Biochemist: The target is the hydrogenase isoenzymes nickel incorporation protein HypB.

Target sequence: MEIKRIVVKENLFAKNDEIAEENRNILKKHKIFSLNIMGGPGAGKTSILEKTVAGLKNRGISCGVIEGDIAGMFDSERISVFGVPVIQINTGGACHLEAMMVKKGIENLPLDEIKVVFIENVGNLVCPAEFKIGVDCNVTVASITEGEEKPVKYPLMYSISDVVLVNKIDLISAVEFDINRFTAFLDEIKKDIKIIPVSGKTGKNIDDFIQYIVERIL

Starting binder sequence: MKRKLLMRLRDDGQVIFIYQLTFIDEGFTVHIFYAYPTPNGTLDELEAAFKKFKEKIKKIPESDFDFDSLSVSDFEKDEDDPDLYVIDLDDDN

Folding the sequences together gives this model.
């Protein structure tokens, strides 16, 4: 019994990683820059994504969205109103997207018409970090309301992050949050993480994240 | 596969046409949303916008429905959402 569980788990990761590489190759062939948007529930992933998609559209940059969710459909409709193709994947209770789910999303996107794909992962600080999905850029959305110690509690997610968006800076006067201490925790986990303070609510500094993306779609 | 056309009325007077595809693949449910916002306008502009919307969704793979037979008047008001109108393309009984 225990040996079968170990072998099955290893086979799932190996198959997942193979499909993740296929996803990366397909997106690279079409010259599409891809981002995995991770973060805990209530961190503001959808609000940031909405502002980012709107800003990219205003710059004439076409994008698509794949959104993983356990049960809800509301956020997908909300983003779709910008005329962006949106695929929602109901994970059936899983706390993450797997590469096969993302592959099915990619197969249903107009790959010849888009330059950027956002994959909004399930709101969880553990599971999404365990499964590769085949993207160019891993983004973790943190929030000043969560405190600066989340990297210590969830080091795997931050260890795979290329960008950390520190959300809800519009509340900085109302909460105790030390960005220098947060940065120090991240530096202990991984050097060279790009840290961008933002507000998904007000749109403050979202242009910095958009600029990061624009520099990489050439 | 389930297919719906949605017409959503927004507070700013904009109308959004949505083609929604729903299917199960590899044990999980996939929803695809193709949304086309229209400018605010008269009923005549709405029928023209719907015609353009239909032309765009015909290009989507797995879209083998006769969309030319449909007009804005075929949308039915949703029972629970006063701002939503629906055509269920697979509801035949």
């Amino acid at each position: 019994m225990e040996i079968k569980r170990i072998v099955v788990k290893e086979n799932l990761f190996a198959k997942n990683d193979e499909i993740a590489e296929e996803n990366r190759n397909i997106l690279k062939k079409h010259k599409i820059f891809s981002l995995n948007i991770m973060g805990g529930p209530g961190a503001g992933k959808t609000s940031i994504l909405e502002k980012t998609v709107a800003g990219l559209k205003n710059r004439g940059i076409s994008c698509g969205v794949i959104e993983g969710d356990i049960a809800g459909m509301f956020d997908s409709e909300r983003i779709s109103v910008f005329g962006v193709p949106v695929i929602q994947i109901n994970t059936g209770g899983a706390c993450h997207l797997e590469a096969m789910m993302v592959k099915k999303g990619i197969e249903n996107l107009p790959l010849d018409e888009i330059k950027v794909v956002f994959i909004e992962n399930v709101g969880n600080l553990v599971c999404p970090a365990e499964f590769k999905i085949g993207v160019d850029c891993n983004v973790t959305v943190a929030s000043i309301t969560e405190g600066e110690e989340k990297p210590v509690k969830y080091p795997l997610m931050y260890s795979i992050s290329d960008v950390v968006l520190v959300n809800k800076i519009d509340l900085i006067s109302a909460v105790e949050f030390d960005i220098n201490r947060f940065t120090a925790f991240l530096d202990e986990i991984k050097k060279d993480i790009k840290i961008i303070p933002v507000s998904g609510k007000t749109g403050k500094n979202i242009d910095d994240f958009i600029q990061y993306i624009v520099e990489r779609i050439l | 596969m389930k297919r719906k056309l949605l017409m959503r009325l927004r507070d700013d007077g904009q109308v959004i046409f949505i083609y929604q595809l729903t299917f199960i693949d590899e044990g999980f449910t996939v929803h695809i949303f193709y949304a086309y916002p229209t400018p605010n306008g008269t009923l005549d502009e709405l029928e023209a916008a719907f015609k353009k919307f239909k032309e765009k969704i015909k290009k989507i793979p797995e879209s083998d429905f006769d969309f030319d037979s449909l007009s804005v008047s075929d949308f039915e008001k949703d029972e629970d959402d006063p701002d939503l109108y629906v055509i269920d393309l697979d509801d035949d009984n």

Structural biologist: Every structure and binding outcome discussed here comes from computational prediction rather than measurement.

Biochemist: What do the binder substitutions Q14V and I60L do?

Structural biologist: They are predicted to strengthen binding greatly, and both are carried forward. Neither original residue has a stable target contact. Now the binder's loop residue Leu60 rests against target Asn108, while Val14, on its second strand, grazes target Val81. The binder also shifts, gaining contacts with target Glu77, Gln88 and Thr91 but losing a salt bridge to Lys104. The benefit may come from this overall reseating, and neither substitution can be credited alone.

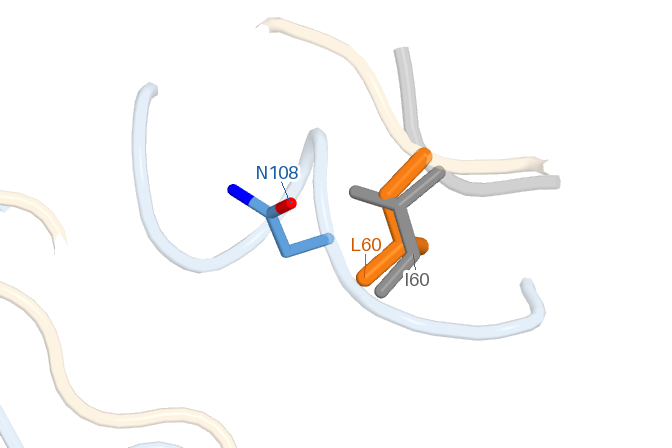
I60L beside target Asn108, with the old binder laid onto the new pose; the old side chain is gray, the new one orange and target residues blue. Throughout, dashed lines are the polar contacts of just the one model drawn; only those that persist from model to model count as bonds in the text.

Biochemist: Building on that, how does the mutant with L21F and F33Y fare?

Structural biologist: It is a large predicted loss. In the best design so far, binder Leu21 brushes target Asn108, and Phe33, on the binder's third strand, nestles among target Met73, Ser76, Glu77, Ser80, Val86 and Gln88. The mutant cannot be placed reliably. That site may lack room for tyrosine's hydroxyl, though the larger residue at 21 could also be responsible.

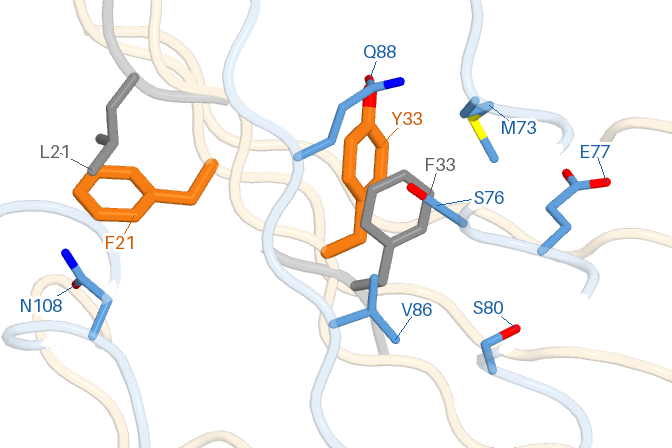
F33Y and L21F with target Met73, Ser76, Glu77, Ser80, Val86, Gln88 and Asn108.

Biochemist: What about I32H with F33M?

Structural biologist: That pair is predicted to be severely damaging. Binder Ile32 normally lies against target Ile87 and Asn108, and histidine puts a polar ring in that partly hydrophobic spot. Methionine replaces the rigid ring at 33 with a flexible chain. No dependable binding arrangement emerges, so I can only infer that the strand fits less well.

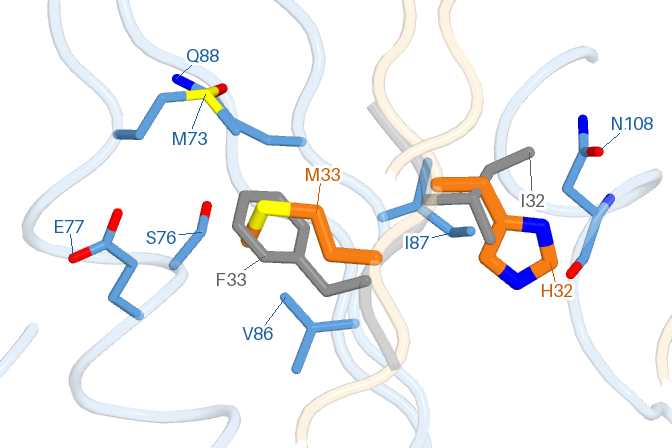
F33M and I32H amid target residues including Met73, Val86, Ile87 and Asn108.

Biochemist: And T29W together with I32S?

Structural biologist: They are expected to reduce affinity sharply. Binder Thr29 makes a backbone hydrogen bond with target Asn90, part of the pairing between the binder's third strand and a target strand. Tryptophan might crowd that pairing, while serine removes most of the hydrocarbon that meets target Ile87. The mutant's position is too uncertain to tell which matters.

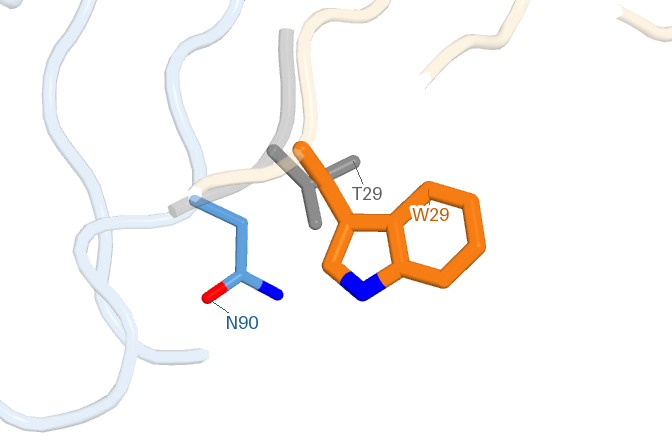
T29W beside target Asn90.

Biochemist: What happens with V14L and L60E?

Structural biologist: The predicted effect is strongly negative. Binder Leu14 skims target Val81 just as valine does, but Glu60 in the binder loses leucine's contact with target Asn108. Elsewhere, contacts with target Glu77 and Lys104 and a hydrogen bond to Gln88 disappear. Putting a charge in place of the loop's leucine looks the likelier cause, although it is not isolated.

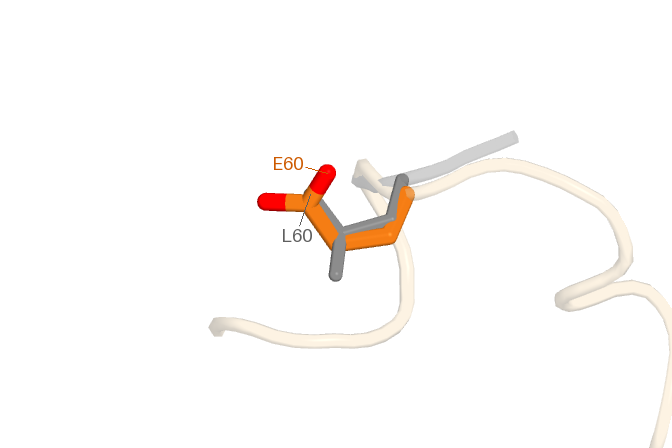
L60E, with the old binder laid onto the new pose and no target residue near enough to draw.

Biochemist: How do I16H and F28W compare with the best design so far?

Structural biologist: They are predicted to weaken binding considerably. Binder Ile16 leans on target Glu77, whereas histidine hydrogen-bonds to target Ser80. Tryptophan at 28 keeps phenylalanine's contacts with target Thr91, Met101 and Lys104 and adds Met100. However, binder Arg8 no longer lies snugly against target Glu77, and binder His31 loses its contact with target Met73 and a hydrogen bond to Gln88. The new contacts seem to cost more useful ones.

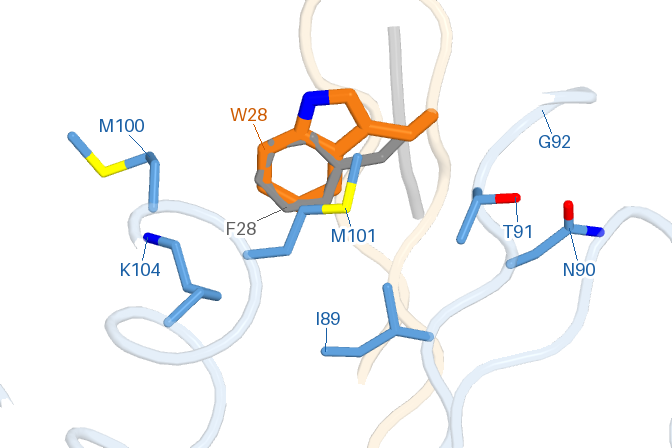
F28W among target residues including Thr91, Met100, Met101 and Lys104.

Biochemist: What comes of H31N and F33I?

Structural biologist: This is a predicted gain, and the mutant becomes the best design so far. Binder Asn31 preserves histidine's contact with target Met73 and its hydrogen bonding to Gln88. Binder Ile33 keeps the backbone bond to target Val86 but sits against only Ser76 and Val86, a smaller patch than phenylalanine covers. The contacts alone do not explain the gain. Isoleucine's branching near the backbone suits a strand, which might contribute.

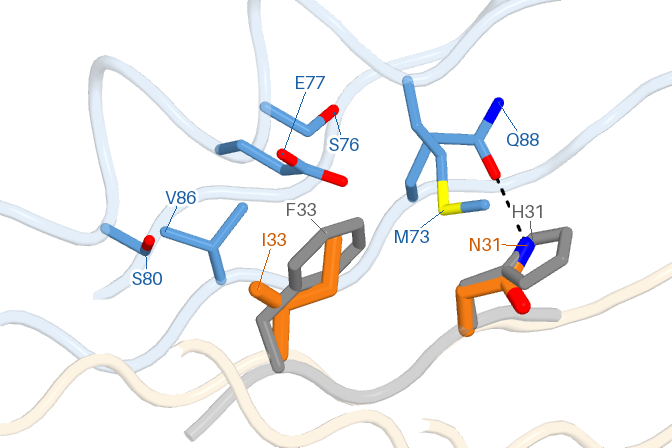
F33I and H31N with target Met73, Ser76, Glu77, Ser80, Val86 and Gln88.

Biochemist: From that design, what do R8G and A35L do?

Structural biologist: They bring a heavy predicted loss, with no trustworthy placement of the binder. Glycine removes the side chain through which binder Arg8 forms a salt bridge with target Glu77, and may also loosen the first strand. Binder Ala35 sits against the target helix at Ser80 and Val81, where leucine may be too bulky.

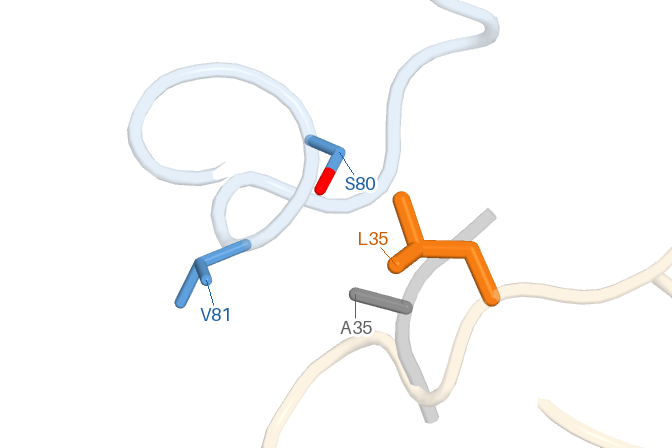
A35L near target Ser80 and Val81, with the mutant laid onto the earlier design's pose.

Biochemist: Suppose phenylalanine returns through I33F, alongside P61A?

Structural biologist: The combination is predicted to weaken binding. Binder Phe33 recovers its broad set of contacts, while alanine loses the contact that binder Pro61 makes with target Glu107. Proline may also steady the loop carrying binder Leu60. The two effects cannot be separated, but wider coverage at 33 does not guarantee a better design.

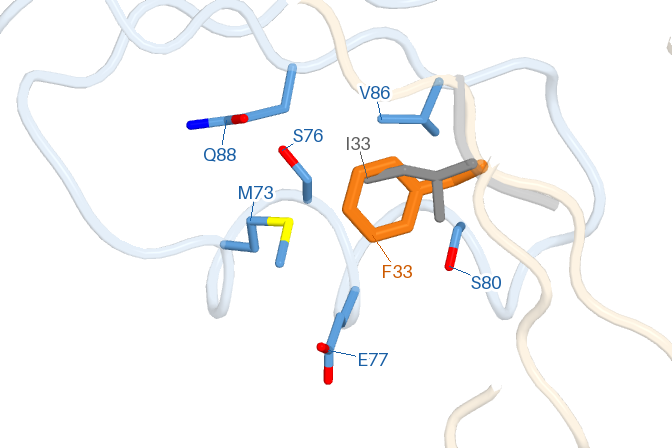
I33F with target Met73, Ser76, Glu77, Ser80, Val86 and Gln88.

Biochemist: Where do N31L and I32N lead?

Structural biologist: They are predicted to be highly damaging. The binder adopts a different pose in which neither position holds a lasting contact, so position 31 gives up target Met73 and Gln88, and position 32 gives up Ile87 and Asn108. Neighbors on a strand point to opposite faces, and swapping their polar and hydrophobic characters plausibly mismatches both.

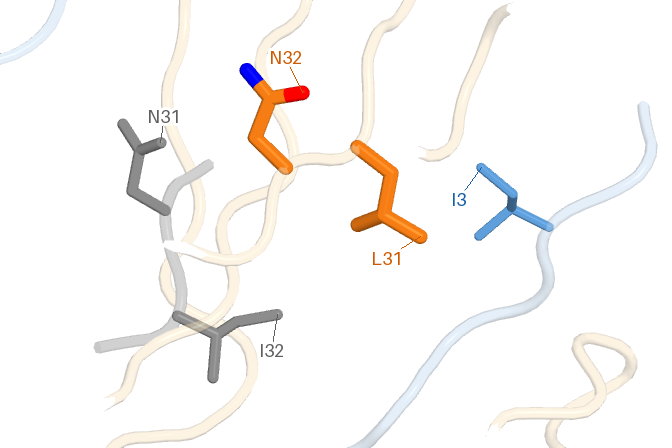
N31L and I32N with target Ile3, the old binder laid onto the new pose.

Biochemist: What is the result for I16H with V30N?

Structural biologist: Affinity is expected to fall steeply, and the bound arrangement is left unresolved. Binder Val30 makes light contact with target Ile87, Gln88, Ile89, Lys104 and Asn108, and an amide near those isoleucines might lack hydrogen-bond partners. I16H, which replaces a residue resting on target Glu77, also appears in an earlier unfavorable mutant, so it may share the blame.

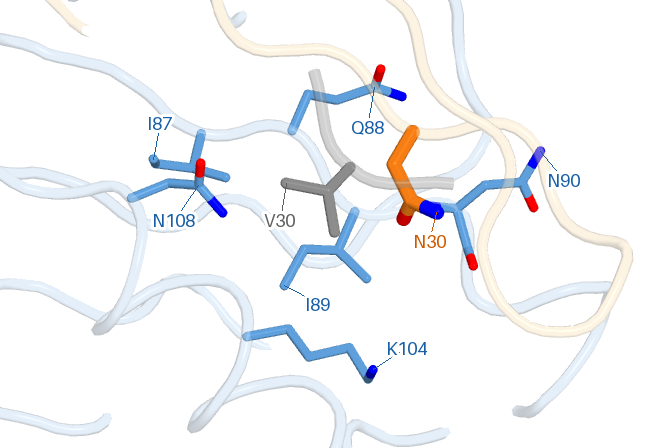
V30N with target Ile87, Gln88, Ile89, Asn90, Lys104 and Asn108.

Biochemist: How about N31I and I33V?

Structural biologist: Here the predicted effect is very negative. The backbone bonds to target Gln88 and Val86 survive, but isoleucine cannot make asparagine's side-chain hydrogen bond. The pose shifts, bringing binder Ile31 against target Phe74 and binder Val33 against target Ile79, while binder Arg8 and Ile16 both let go of target Glu77. Strand pairing alone appears insufficient to keep the rest aligned.

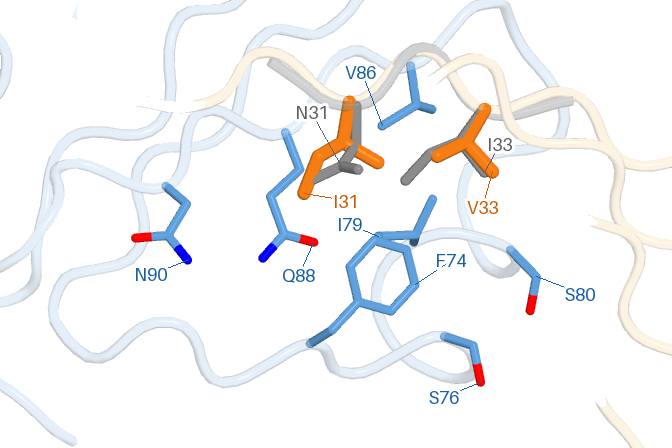
N31I and I33V with target residues including Phe74, Ile79, Val86 and Gln88.

Biochemist: And the mutant carrying L21M and V30A?

Structural biologist: It is expected to reduce affinity. Binder Met21 grazes target Asn108 as leucine does. Binder Ala30 stays in light contact with target Ile87, Gln88 and Ile89, but no longer reaches Lys104 or Asn108. This suggests that valine usefully fills the space between the target's strand and helix, though methionine may contribute to the loss.

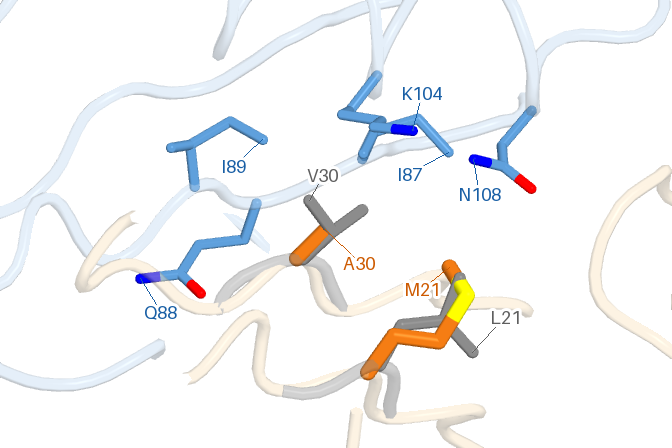
V30A and L21M with target Ile87, Gln88, Ile89, Lys104 and Asn108.

Biochemist: What do V14T and I33L change?

Structural biologist: They are predicted to be tolerated, with essentially no change, and are not carried forward. Binder Thr14 brushes target Val81 like the similarly shaped valine. Binder Leu33 retains the contacts with target Ser76 and Val86, including the backbone bond, and adds Glu77, while binder Arg10 reaches target Val81. Since leucine serves here, branching near the backbone does not seem essential at 33.

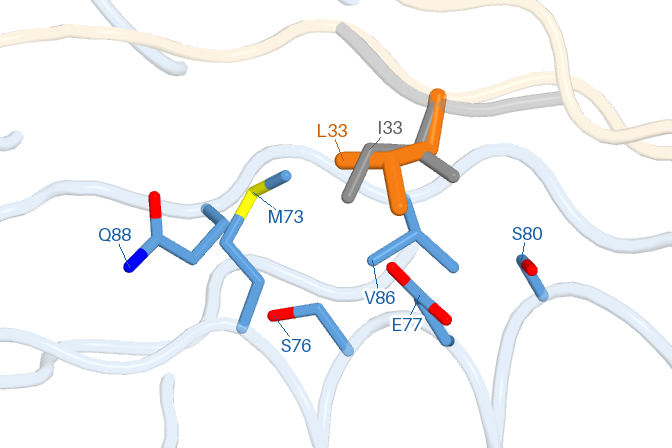
I33L with target Met73, Ser76, Glu77, Ser80, Val86 and Gln88.

Biochemist: How does I16T with A35H turn out?

Structural biologist: That mutant is a predicted loss. Binder Thr16 still meets target Glu77. Histidine at 35 keeps alanine's contact with target Ser80, trades Val81 for Glu77 and Phe82, and hydrogen-bonds to the backbone of Ile79. Other contacts form too, but binder Ile18 and Asn31 both leave target Met73. Accommodating the larger side chain may pull the sheet away from that methionine.

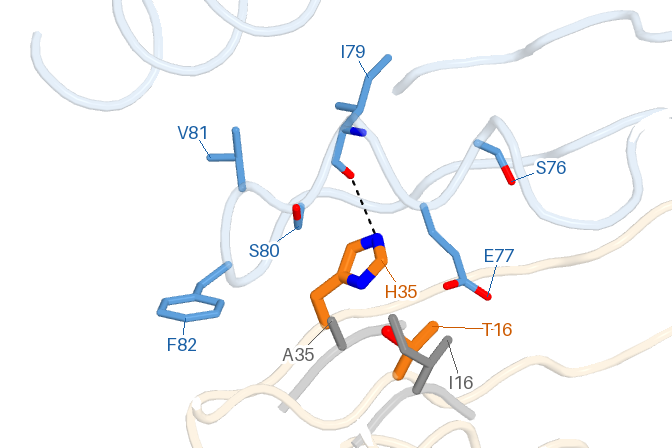
A35H and I16T with target Ser76, Glu77, Ile79, Ser80, Val81 and Phe82.

Biochemist: What about I18H and I32Y?

Structural biologist: They are predicted to weaken binding substantially. Binder His18 keeps isoleucine's contact with target Met73 and adds a hydrogen bond to Glu77. Binder Tyr32 likewise keeps target Ile87 and Asn108 and hydrogen-bonds to the latter. Although binder Asn31 loses target Met73, the contacts do not readily explain so large a drop. Stripping water from the new polar groups may cost more than their bonds repay.

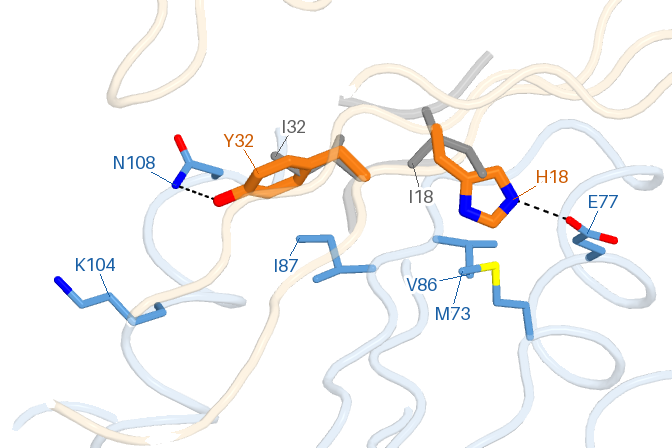
I32Y and I18H with target residues including Met73, Glu77, Ile87 and Asn108.

Biochemist: Which design is best overall?

Structural biologist: The one carrying Q14V, H31N, F33I and I60L. It is expected to enhance affinity greatly over the start, and its interface is modelled with confidence.

Final binder sequence: MKRKLLMRLRDDGVVIFIYQLTFIDEGFTVNIIYAYPTPNGTLDELEAAFKKFKEKIKKLPESDFDFDSLSVSDFEKDEDDPDLYVIDLDDDN

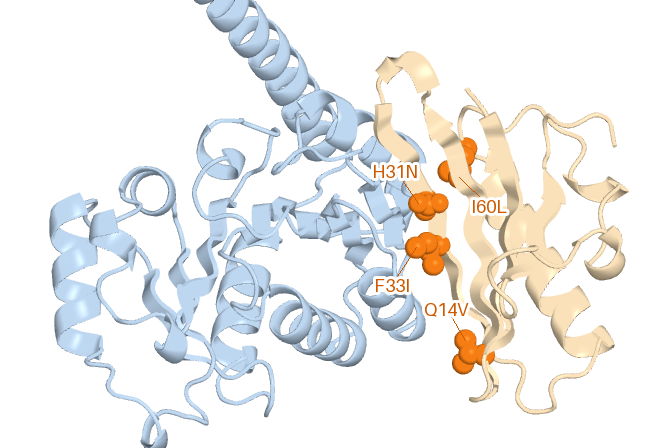
The whole final complex, with the target pale blue, the binder pale orange and side chains that differ from the start as orange spheres.

Biochemist: So what does this target want from a binder?

Structural biologist: The predictions favor a strand whose positions 29, 31 and 33 pair through the backbone with target Asn90, Gln88 and Val86. Along it, they favor binder Phe28 against target Thr91, Met101 and Lys104, valine at 30, and a hydrogen-bonding residue such as asparagine at 31 for target Gln88. Isoleucine suits 32, beside target Ile87 and Asn108, isoleucine or leucine suits 33, and small alanine suits 35.

Around that strand, binder Arg8 and Ile16 hold target Glu77, binder Ile18 covers target Met73, and binder Phe23 meets target Lys104. The binder's Leu60 and Pro61 rest on target Asn108 and Glu107, and its Lys56 forms a salt bridge with target Glu113.

Because the substitutions come in pairs, individual preferences remain inferences. Still, the predictions argue against polar residues at 30 and 32, purely hydrophobic ones at 31, histidine at 16, extra bulk at 35, a negative charge at 60 and removal of the arginine at 8. They favor side chains that fit while preserving the surrounding interface over those that add contacts at its expense.